Engineer: The target is the sugar-specific transcriptional regulator TrmB from Haloferacales, possibly just one domain of it: MQQTVPTIEVPGELNSPAAKLVYLYLTTHDGASITDLQDGLEMKKISLYSILGTLSKRGFVRQDEERYHIAN

The starting binder is a nanobody: QVQLQESGGGSVQPGGSLTLSCAASGYTASIVLTGWFRQAPGKENEGVAAIVMKSGSTTYADSVKGRFTISRDNAKDTVYLRMNSLKPEDTAIYYCASWRYDAETDEFYEYWGQGTQVTVSS

Co-folded model of the target and the binder:
């Protein structure tokens, strides 16, 4: 399913700067791996996994094998 | 702490061009991503363009693709939005926003500029 919302928009229910940052990064780097995210954002992997887990649980991000995508 | 200062807004006729600037000061080396957002009267805030500071990768809203270009000048800590072929529907207050990550404290910050008005009218 294709999103009907512009690719740059941040869902209003994302409140934390961390969640917004990871989400926005994926709008520019769809299909990024955890290593891609770590290199691009210079974030700790444990923090990335925590944020991505939350985004996935809430339906904003999906994982296809080793790569993370904007969902919906 | 990061401070963002926007400039370059104004009035222009349809088909005209403007370039917005977002000058950053403070802990600018830790800014990871900067974006432009806009809000027209009676409408929700909408993302326009974003740039990842390290890689230079960009994204654009569909409504501005091919007309707007986001770019950066790292030596001046400034991000630009060049807007060409402006239309009345581009009329809005434009905001820049930056996200900073502090790897030592594992803390995330977002900063917003004051907004600059762009008016496109015949």
């Amino acid at each position: 399913m294709q999103q009907t919302v512009p690719t740059i928009e941040v869902p209003g229910e994302l409140n934390s700067p961390a969640a917004k940052l990871v989400y926005l990064y994926l709008t520019t780097h769809d299909g990024a791996s955890i290593t891609d995210l770590q290199d691009g954002l210079e974030m700790k992997k444990i923090s990335l996994y925590s944020i991505l887990g939350t985004l996935s649980k809430r339906g904003f991000v999906r994982q296809d094998e080793e790569r993370y995508h904007i969902a919906n | 702490q990061v401070q963002l200062q926007e400039s370059g807004g104004g009035s222009v006729q349809p088909g005209g061009s403007l370039t917005l600037s977002c000058a950053a000061s403070g802990y600018t080396a830790s800014i990871v991503l900067t974006g432009w957002f806009r809000q027209a009267p009676g409408k929700e805030n909408e993302g326009v363009a974003a740039i990842v500071m390290k890689s230079g990768s960009t994204t654009y809203a569909d409504s501005v693709k091919g007309r707007f270009t986001i770019s950066r000048d790292n030596a001046k800590d400034t991000v630009y939005l060049r807007m060409n072929s402006l239309k009345p529907e581009d009329t809005a207050i434009y905001y820049c926003a930056s996200w900073r990550y502090d790897a030592e404290t594992d803390e995330f910050y977002e900063y917003w500029g004051q907004g600059t008005q762009v008016t496109v009218s015949s």

Where do they meet?

Analyst: The site combines the target's helical residues P17, A18, K20, L21, L24, Y25, T27, T28 and D39 to L41 with loop residues including I8, H29 and E42 to K44. Numbering is sequential along each chain, with no antibody scheme. The nanobody contributes V32 and L33 from CDR1; V52, K54, S57 and T59 from CDR2; and W99, Y101, D106, F108 and E110 from CDR3. All structures and binding effects here are computed, and none is measured.

Engineer: Each step modifies the incumbent, the best design so far. What does V32A/L33I/F108Y/E110K do to the starting nanobody?

Analyst: It brings a large predicted loss. No reliable pose emerges, so only the old contacts offer clues. V32 and L33 cover the target's L21 and L24, and E110 pairs with its K20. Lysine at 110 would put like charges together, though no single substitution can be blamed.

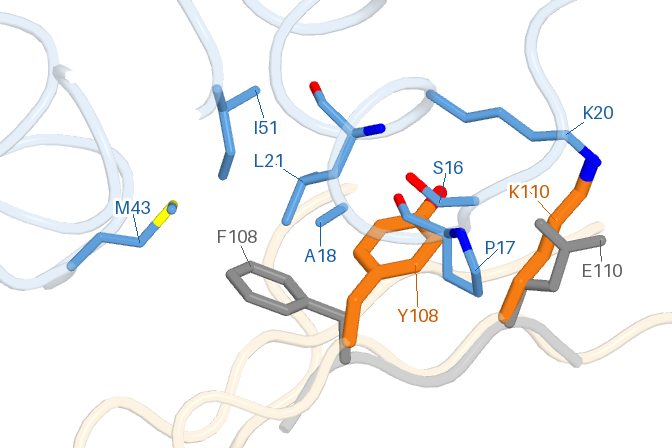
F108Y and E110K, laid onto the earlier pose near the target's P17, K20, L21 and M43, with old side chains gray, new ones orange and target residues blue. Here and below, any dashes link polar atoms that lie close in one sampled model; a bond that most other predictions lack is treated as absent in the text.

Engineer: What about S55D/T58S/Y101R/F108Y?

Analyst: That is far superior by the score and becomes the incumbent. In CDR2, D55 hydrogen-bonds to the target's H29, which serine only grazed, while position 58 stays peripheral. In CDR3, R101 turns tyrosine's packing against the target's E42 into a salt bridge and a backbone hydrogen bond. Y108 keeps phenylalanine's packing and adds hydrogen bonds to the target backbone at L41 and E42. The new polar contacts plausibly help, but they arrive together.

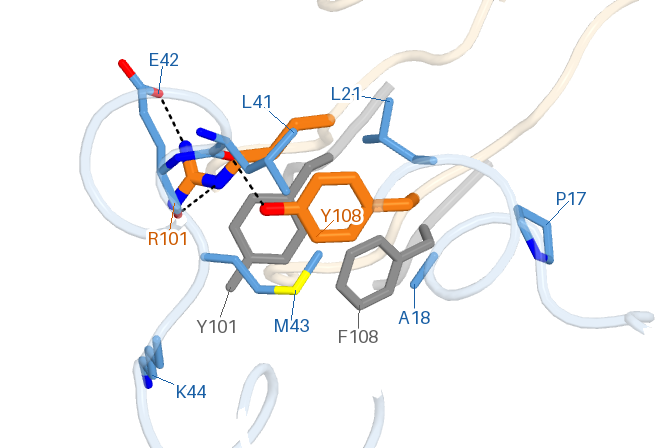
F108Y and Y101R beside the target's P17, L21, L41, E42 and M43.

Engineer: And S57A/D106Q on top of that?

Analyst: A predicted gain, and both substitutions are carried forward. A57 gives up serine's hydrogen bond to the target's H29. Position 106, by now only skimming the target's E42 and K44, remains marginal as glutamine. Removing a negative charge near E42 might help, but the contacts don't explain the gain.

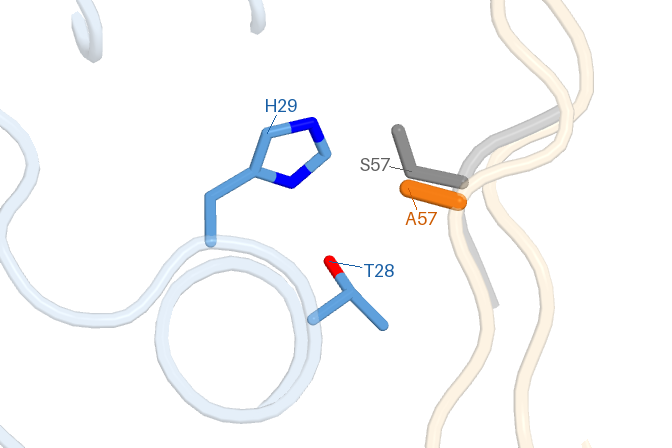
S57A next to the target's T28 and H29.

Engineer: How does V52E/R101N fare?

Analyst: It is far inferior by the score, with no dependable pose. V52 normally rests against the target's Y25, T28 and H29, where a partly buried carboxylate could be costly. Asparagine at 101, short and neutral, cannot reproduce the salt bridge to the target's E42.

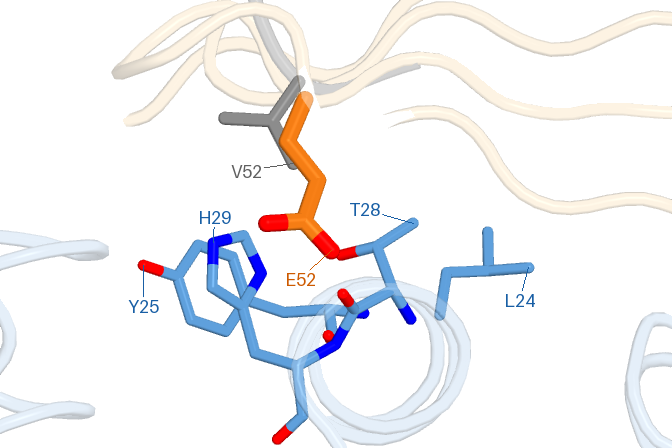
V52E, laid onto the earlier pose, by the target's L24, Y25, T28 and H29.

Engineer: Suppose the step is V32A/V52I/S58N/R101G.

Analyst: The result is a predicted loss. A32, I52 and N58 keep their predecessors' partners, but G101 has no lasting contact. The binder's K54 picks up a salt bridge to the target's E42 and Q106 bonds to nearby target backbone, while W99 and Y108 each lose a backbone hydrogen bond. The rearrangement apparently fails to make up for what is removed.

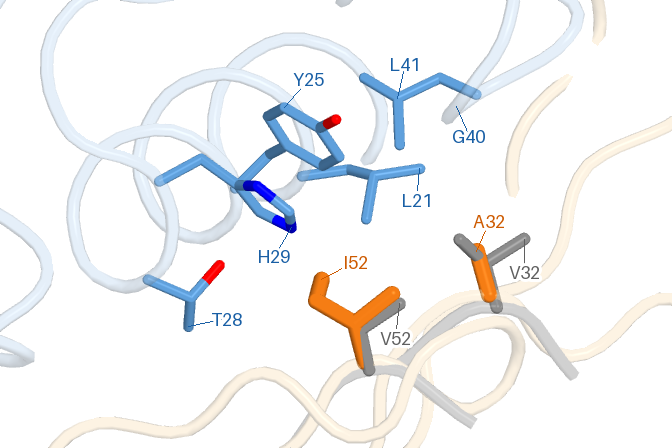
V52I and V32A among the target's L21, Y25, T28 and H29.

Engineer: What happens with D55H/A57H/W99L/Y108K?

Analyst: The predicted loss is large, and the binder cannot be placed with confidence. In the incumbent, W99 spans the target's P17, K20, L21 and L24 and bonds to the P17 backbone. Leucine is smaller and has no side-chain donor. With the Y108 ring and D55 also replaced, several supports change at once.

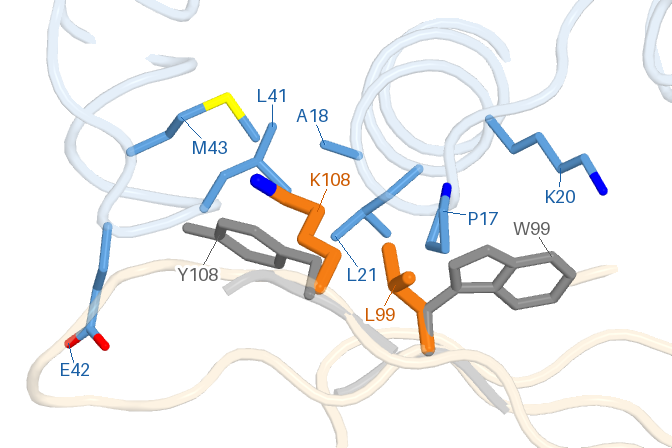
Y108K and W99L, laid onto the earlier pose, near the target's P17, K20, L21 and M43.

Engineer: And D55N/T59N, both in CDR2?

Analyst: By the score, far inferior. Yet N55 still bonds to the target's H29, and N59 retains threonine's packing on the target's I8, T27 and T28 and its bond to the T27 backbone. The contacts leave this unexplained, although aspartate's charge or threonine's branched shape may matter.

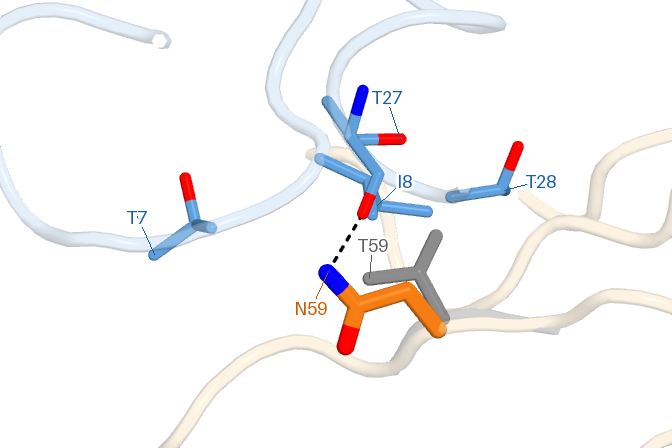
T59N against the target's T7, I8, T27 and T28.

Engineer: Where does L33V/D55A/A57Q/Y109R land?

Analyst: Far below the incumbent by the score, without a trustworthy pose. Valine may be too short to cover the target's L21 and L24 as L33 does, and alanine at 55 cannot bond to its H29. Positions 57 and 109 make little contact beforehand, so their part is harder to guess.

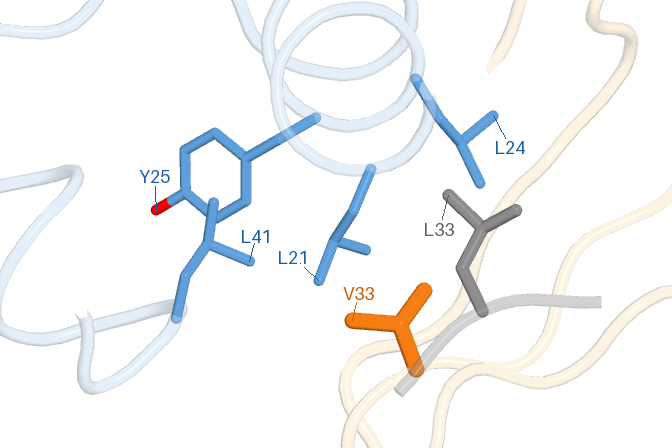
L33V near the target's L21, L24 and Y25.

Engineer: What does V32L/A57G give?

Analyst: A predicted loss. The longer L32 packs on the target's L41 in place of L21, perhaps a poorer fit. G57 stays at the fringe like alanine, but glycine could loosen CDR2.

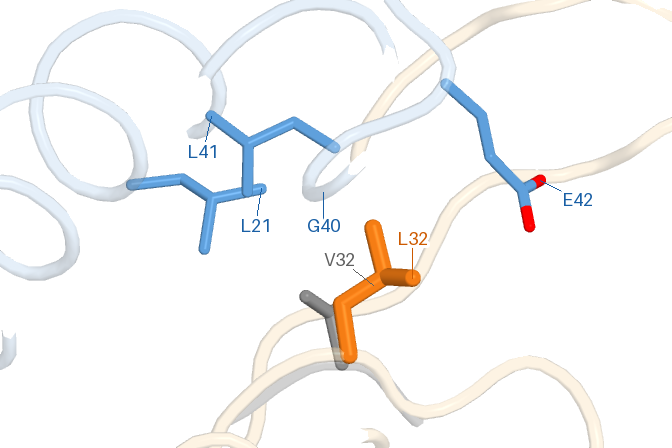
V32L with the target's L21, G40, L41 and E42.

Engineer: How about R101S/Y108K in CDR3?

Analyst: That pair is inferior by the score. S101 bonds to the target's L41 backbone but forfeits the E42 salt bridge. K108 still touches the target's P17, A18 and M43, while losing L21 and both backbone bonds. The binder's Q106 gains contacts along the target's E42 to K44, seemingly too little compensation.

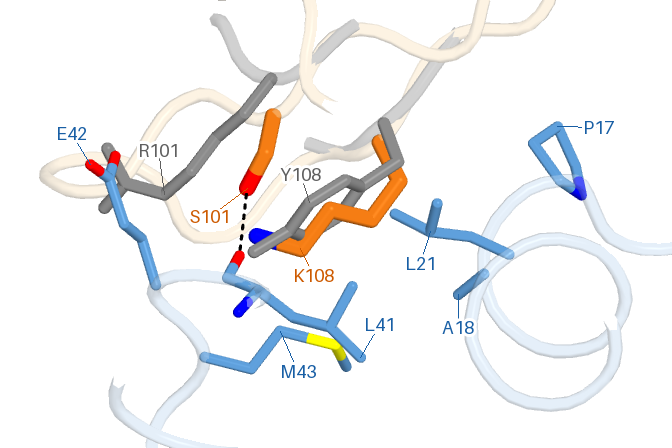
Y108K and R101S facing the target's P17, A18, L21, L41, E42 and M43.

Engineer: And K54F/Y108P?

Analyst: It carries a large predicted loss. K54 only brushes the target's D39, and F54 finds no steady partner. P108 keeps some packing but loses the target's P17 and the backbone bonds, and the binder's R101 loses its bond to the E42 backbone too. Proline may be distorting CDR3.

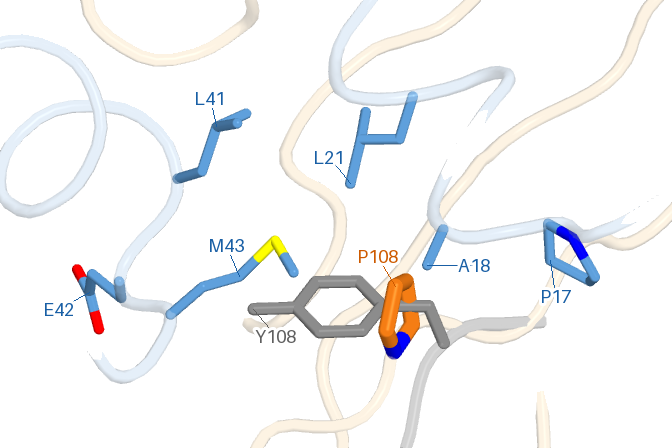
Y108P by the target's P17, A18, L21 and M43.

Engineer: What comes of Y108I/E110D?

Analyst: The variant is inferior by the score. I108 no longer reaches the target's M43 or its L41 and E42 backbone. D110, one carbon shorter than glutamate, loses the salt bridge to the target's K20. Reach seems to matter at one or both positions, even though the binder's K54 gains a salt bridge to E42.

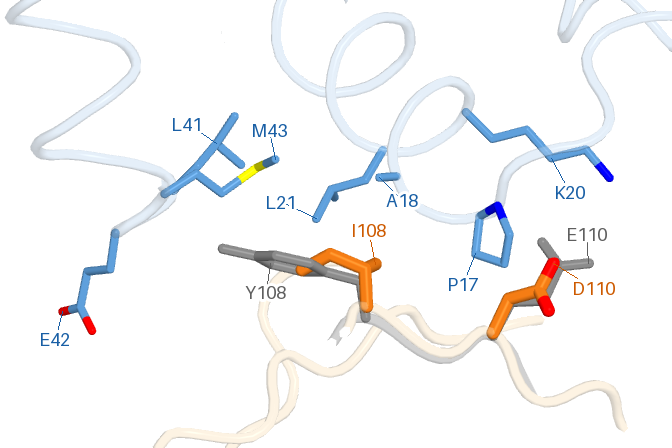
Y108I and E110D near the target's P17, K20, L21 and M43.

Engineer: Take K54R/T59E next.

Analyst: The predicted loss is large. R54 adds a hydrogen bond to the target's D39 backbone, and the binder's A50 now touches the target's I8. E59 keeps threonine's packing partners but loses the T27 backbone bond. A charge beside I8 may be unwelcome, though neutral asparagine here was also part of a large predicted loss.

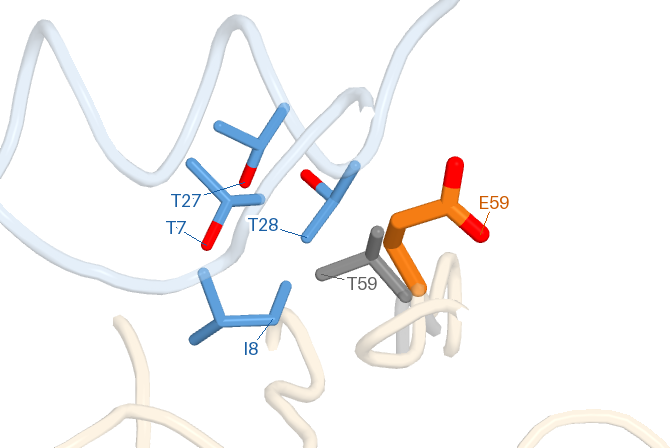
T59E alongside the target's I8, T27 and T28.

Engineer: S58T/Y108F restores two starting residues. What does that do?

Analyst: It is about level by the score, so the incumbent stays. Position 58 still just grazes the target's T28. F108 packs on the target's A18, L21 and M43, without P17 or the backbone bonds. The hydroxyl therefore looks dispensable, which suggests the earlier gain owes more to D55, R101 or both.

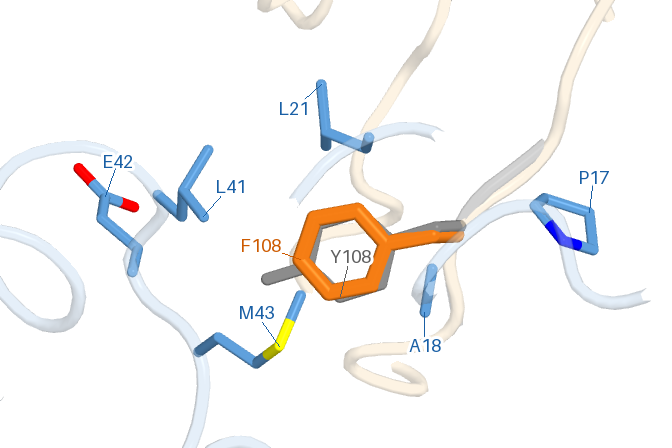
Y108F amid the target's A18, L21, L41, E42 and M43.

Engineer: What about L33M/S58A?

Analyst: A predicted loss follows. M33 adds the target's Y25 to leucine's partners L21 and L24, but the binder's W99 loses its bond to the P17 backbone. A58 remains peripheral. The longer methionine may disturb the packing it shares with W99.

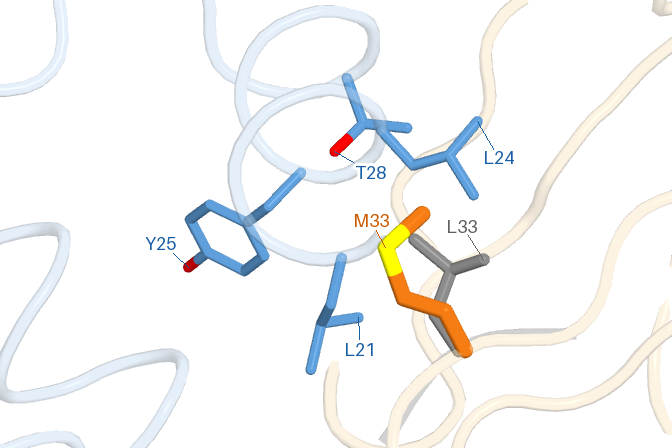
L33M against the target's L21, L24 and Y25.

Engineer: And D55R/T59D/Y108F/Y109G?

Analyst: Far inferior by the score, with no credible pose. Since F108 was just tolerated, suspicion falls on the rest. R55 reverses the charge beside the target's H29, D59 brings a charge toward its I8, and G109 may make CDR3 floppier.

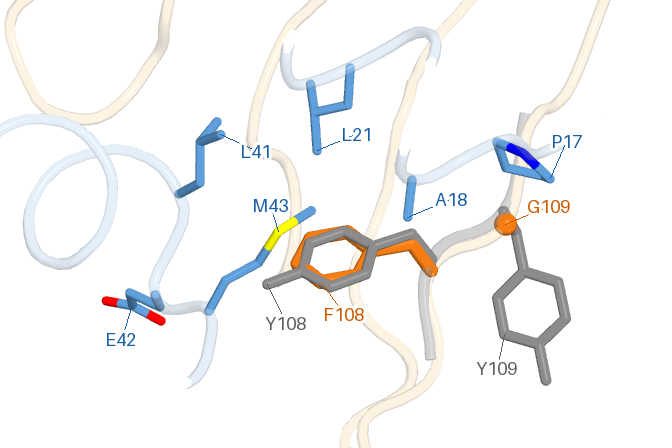
Y108F and Y109G near the target's P17, A18, L21 and M43.

Engineer: How does L33F/R101Y compare?

Analyst: It shows a large predicted loss. F33 keeps the target's L21 and L24 and extends to T28, while Y101 holds no stable contact, surrendering the E42 salt bridge. That missing bridge is a likely contributor, and the ring at 33 may also crowd the interface.

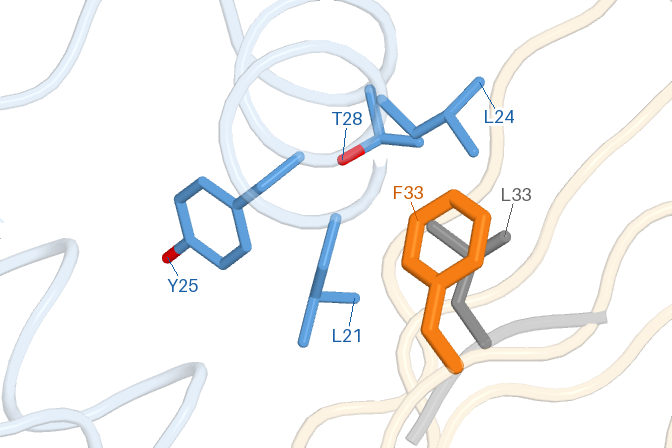
L33F beside the target's L21, L24, Y25 and T28.

Engineer: What is the outcome of A57Q/S58A/R101W/E110D?

Analyst: A large predicted loss, with the pose left uncertain. Tryptophan cannot form a salt bridge with the target's E42, and aspartate at 110 earlier fell short of its K20. Both ion pairs are probably gone, and the two CDR2 substitutions cannot be judged separately.

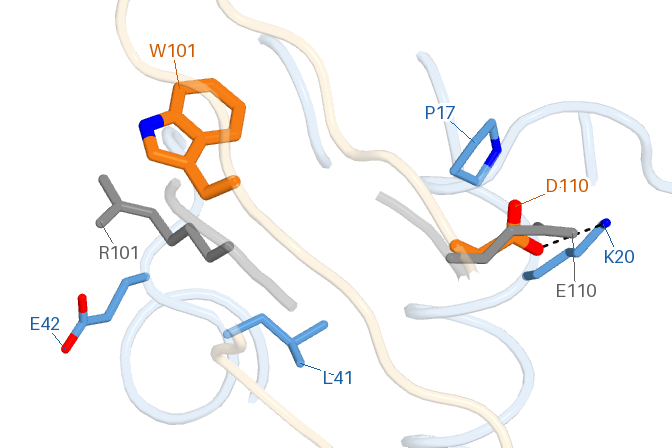
E110D and R101W with the target's P17, K20, L41 and E42.

Engineer: Which design is best overall?

Analyst: The one from the third step, carrying S55D/S57A/T58S/Y101R/D106Q/F108Y. It is far superior to the start by the score, and its interface is confidently predicted: QVQLQESGGGSVQPGGSLTLSCAASGYTASIVLTGWFRQAPGKENEGVAAIVMKDGASTYADSVKGRFTISRDNAKDTVYLRMNSLKPEDTAIYYCASWRRDAETQEYYEYWGQGTQVTVSS

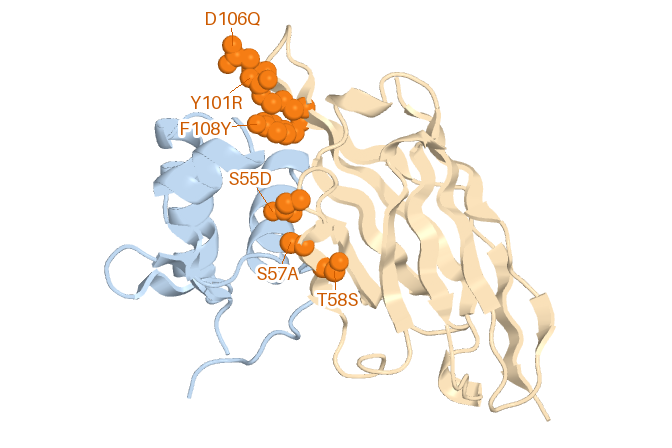
The final complex, with the target pale blue, the binder pale orange and side chains that differ from the start as orange spheres.

Engineer: So what does this target want from a binder?

Analyst: The predictions favor a nonpolar core flanked by well-placed charges. The binder's V32, L33, W99 and an aromatic ring at 108, tyrosine or phenylalanine, cover the target's P17, A18, L21, L24 and M43. Around that core, they favor arginine at 101 for the target's E42 and full-length glutamate at 110 for its K20. In CDR2, they favor valine at 52 against the target's Y25 and T28, aspartate at 55 for H29, and threonine at 59 against I8 and T27.

They disfavor resizing 32 or 33, putting acids at 52 or 59, removing the ring at 108, and giving up the charges at 55, 101 or 110. Every step changes several residues, so these preferences are inferences, and extra contacts alone do not promise stronger predicted binding.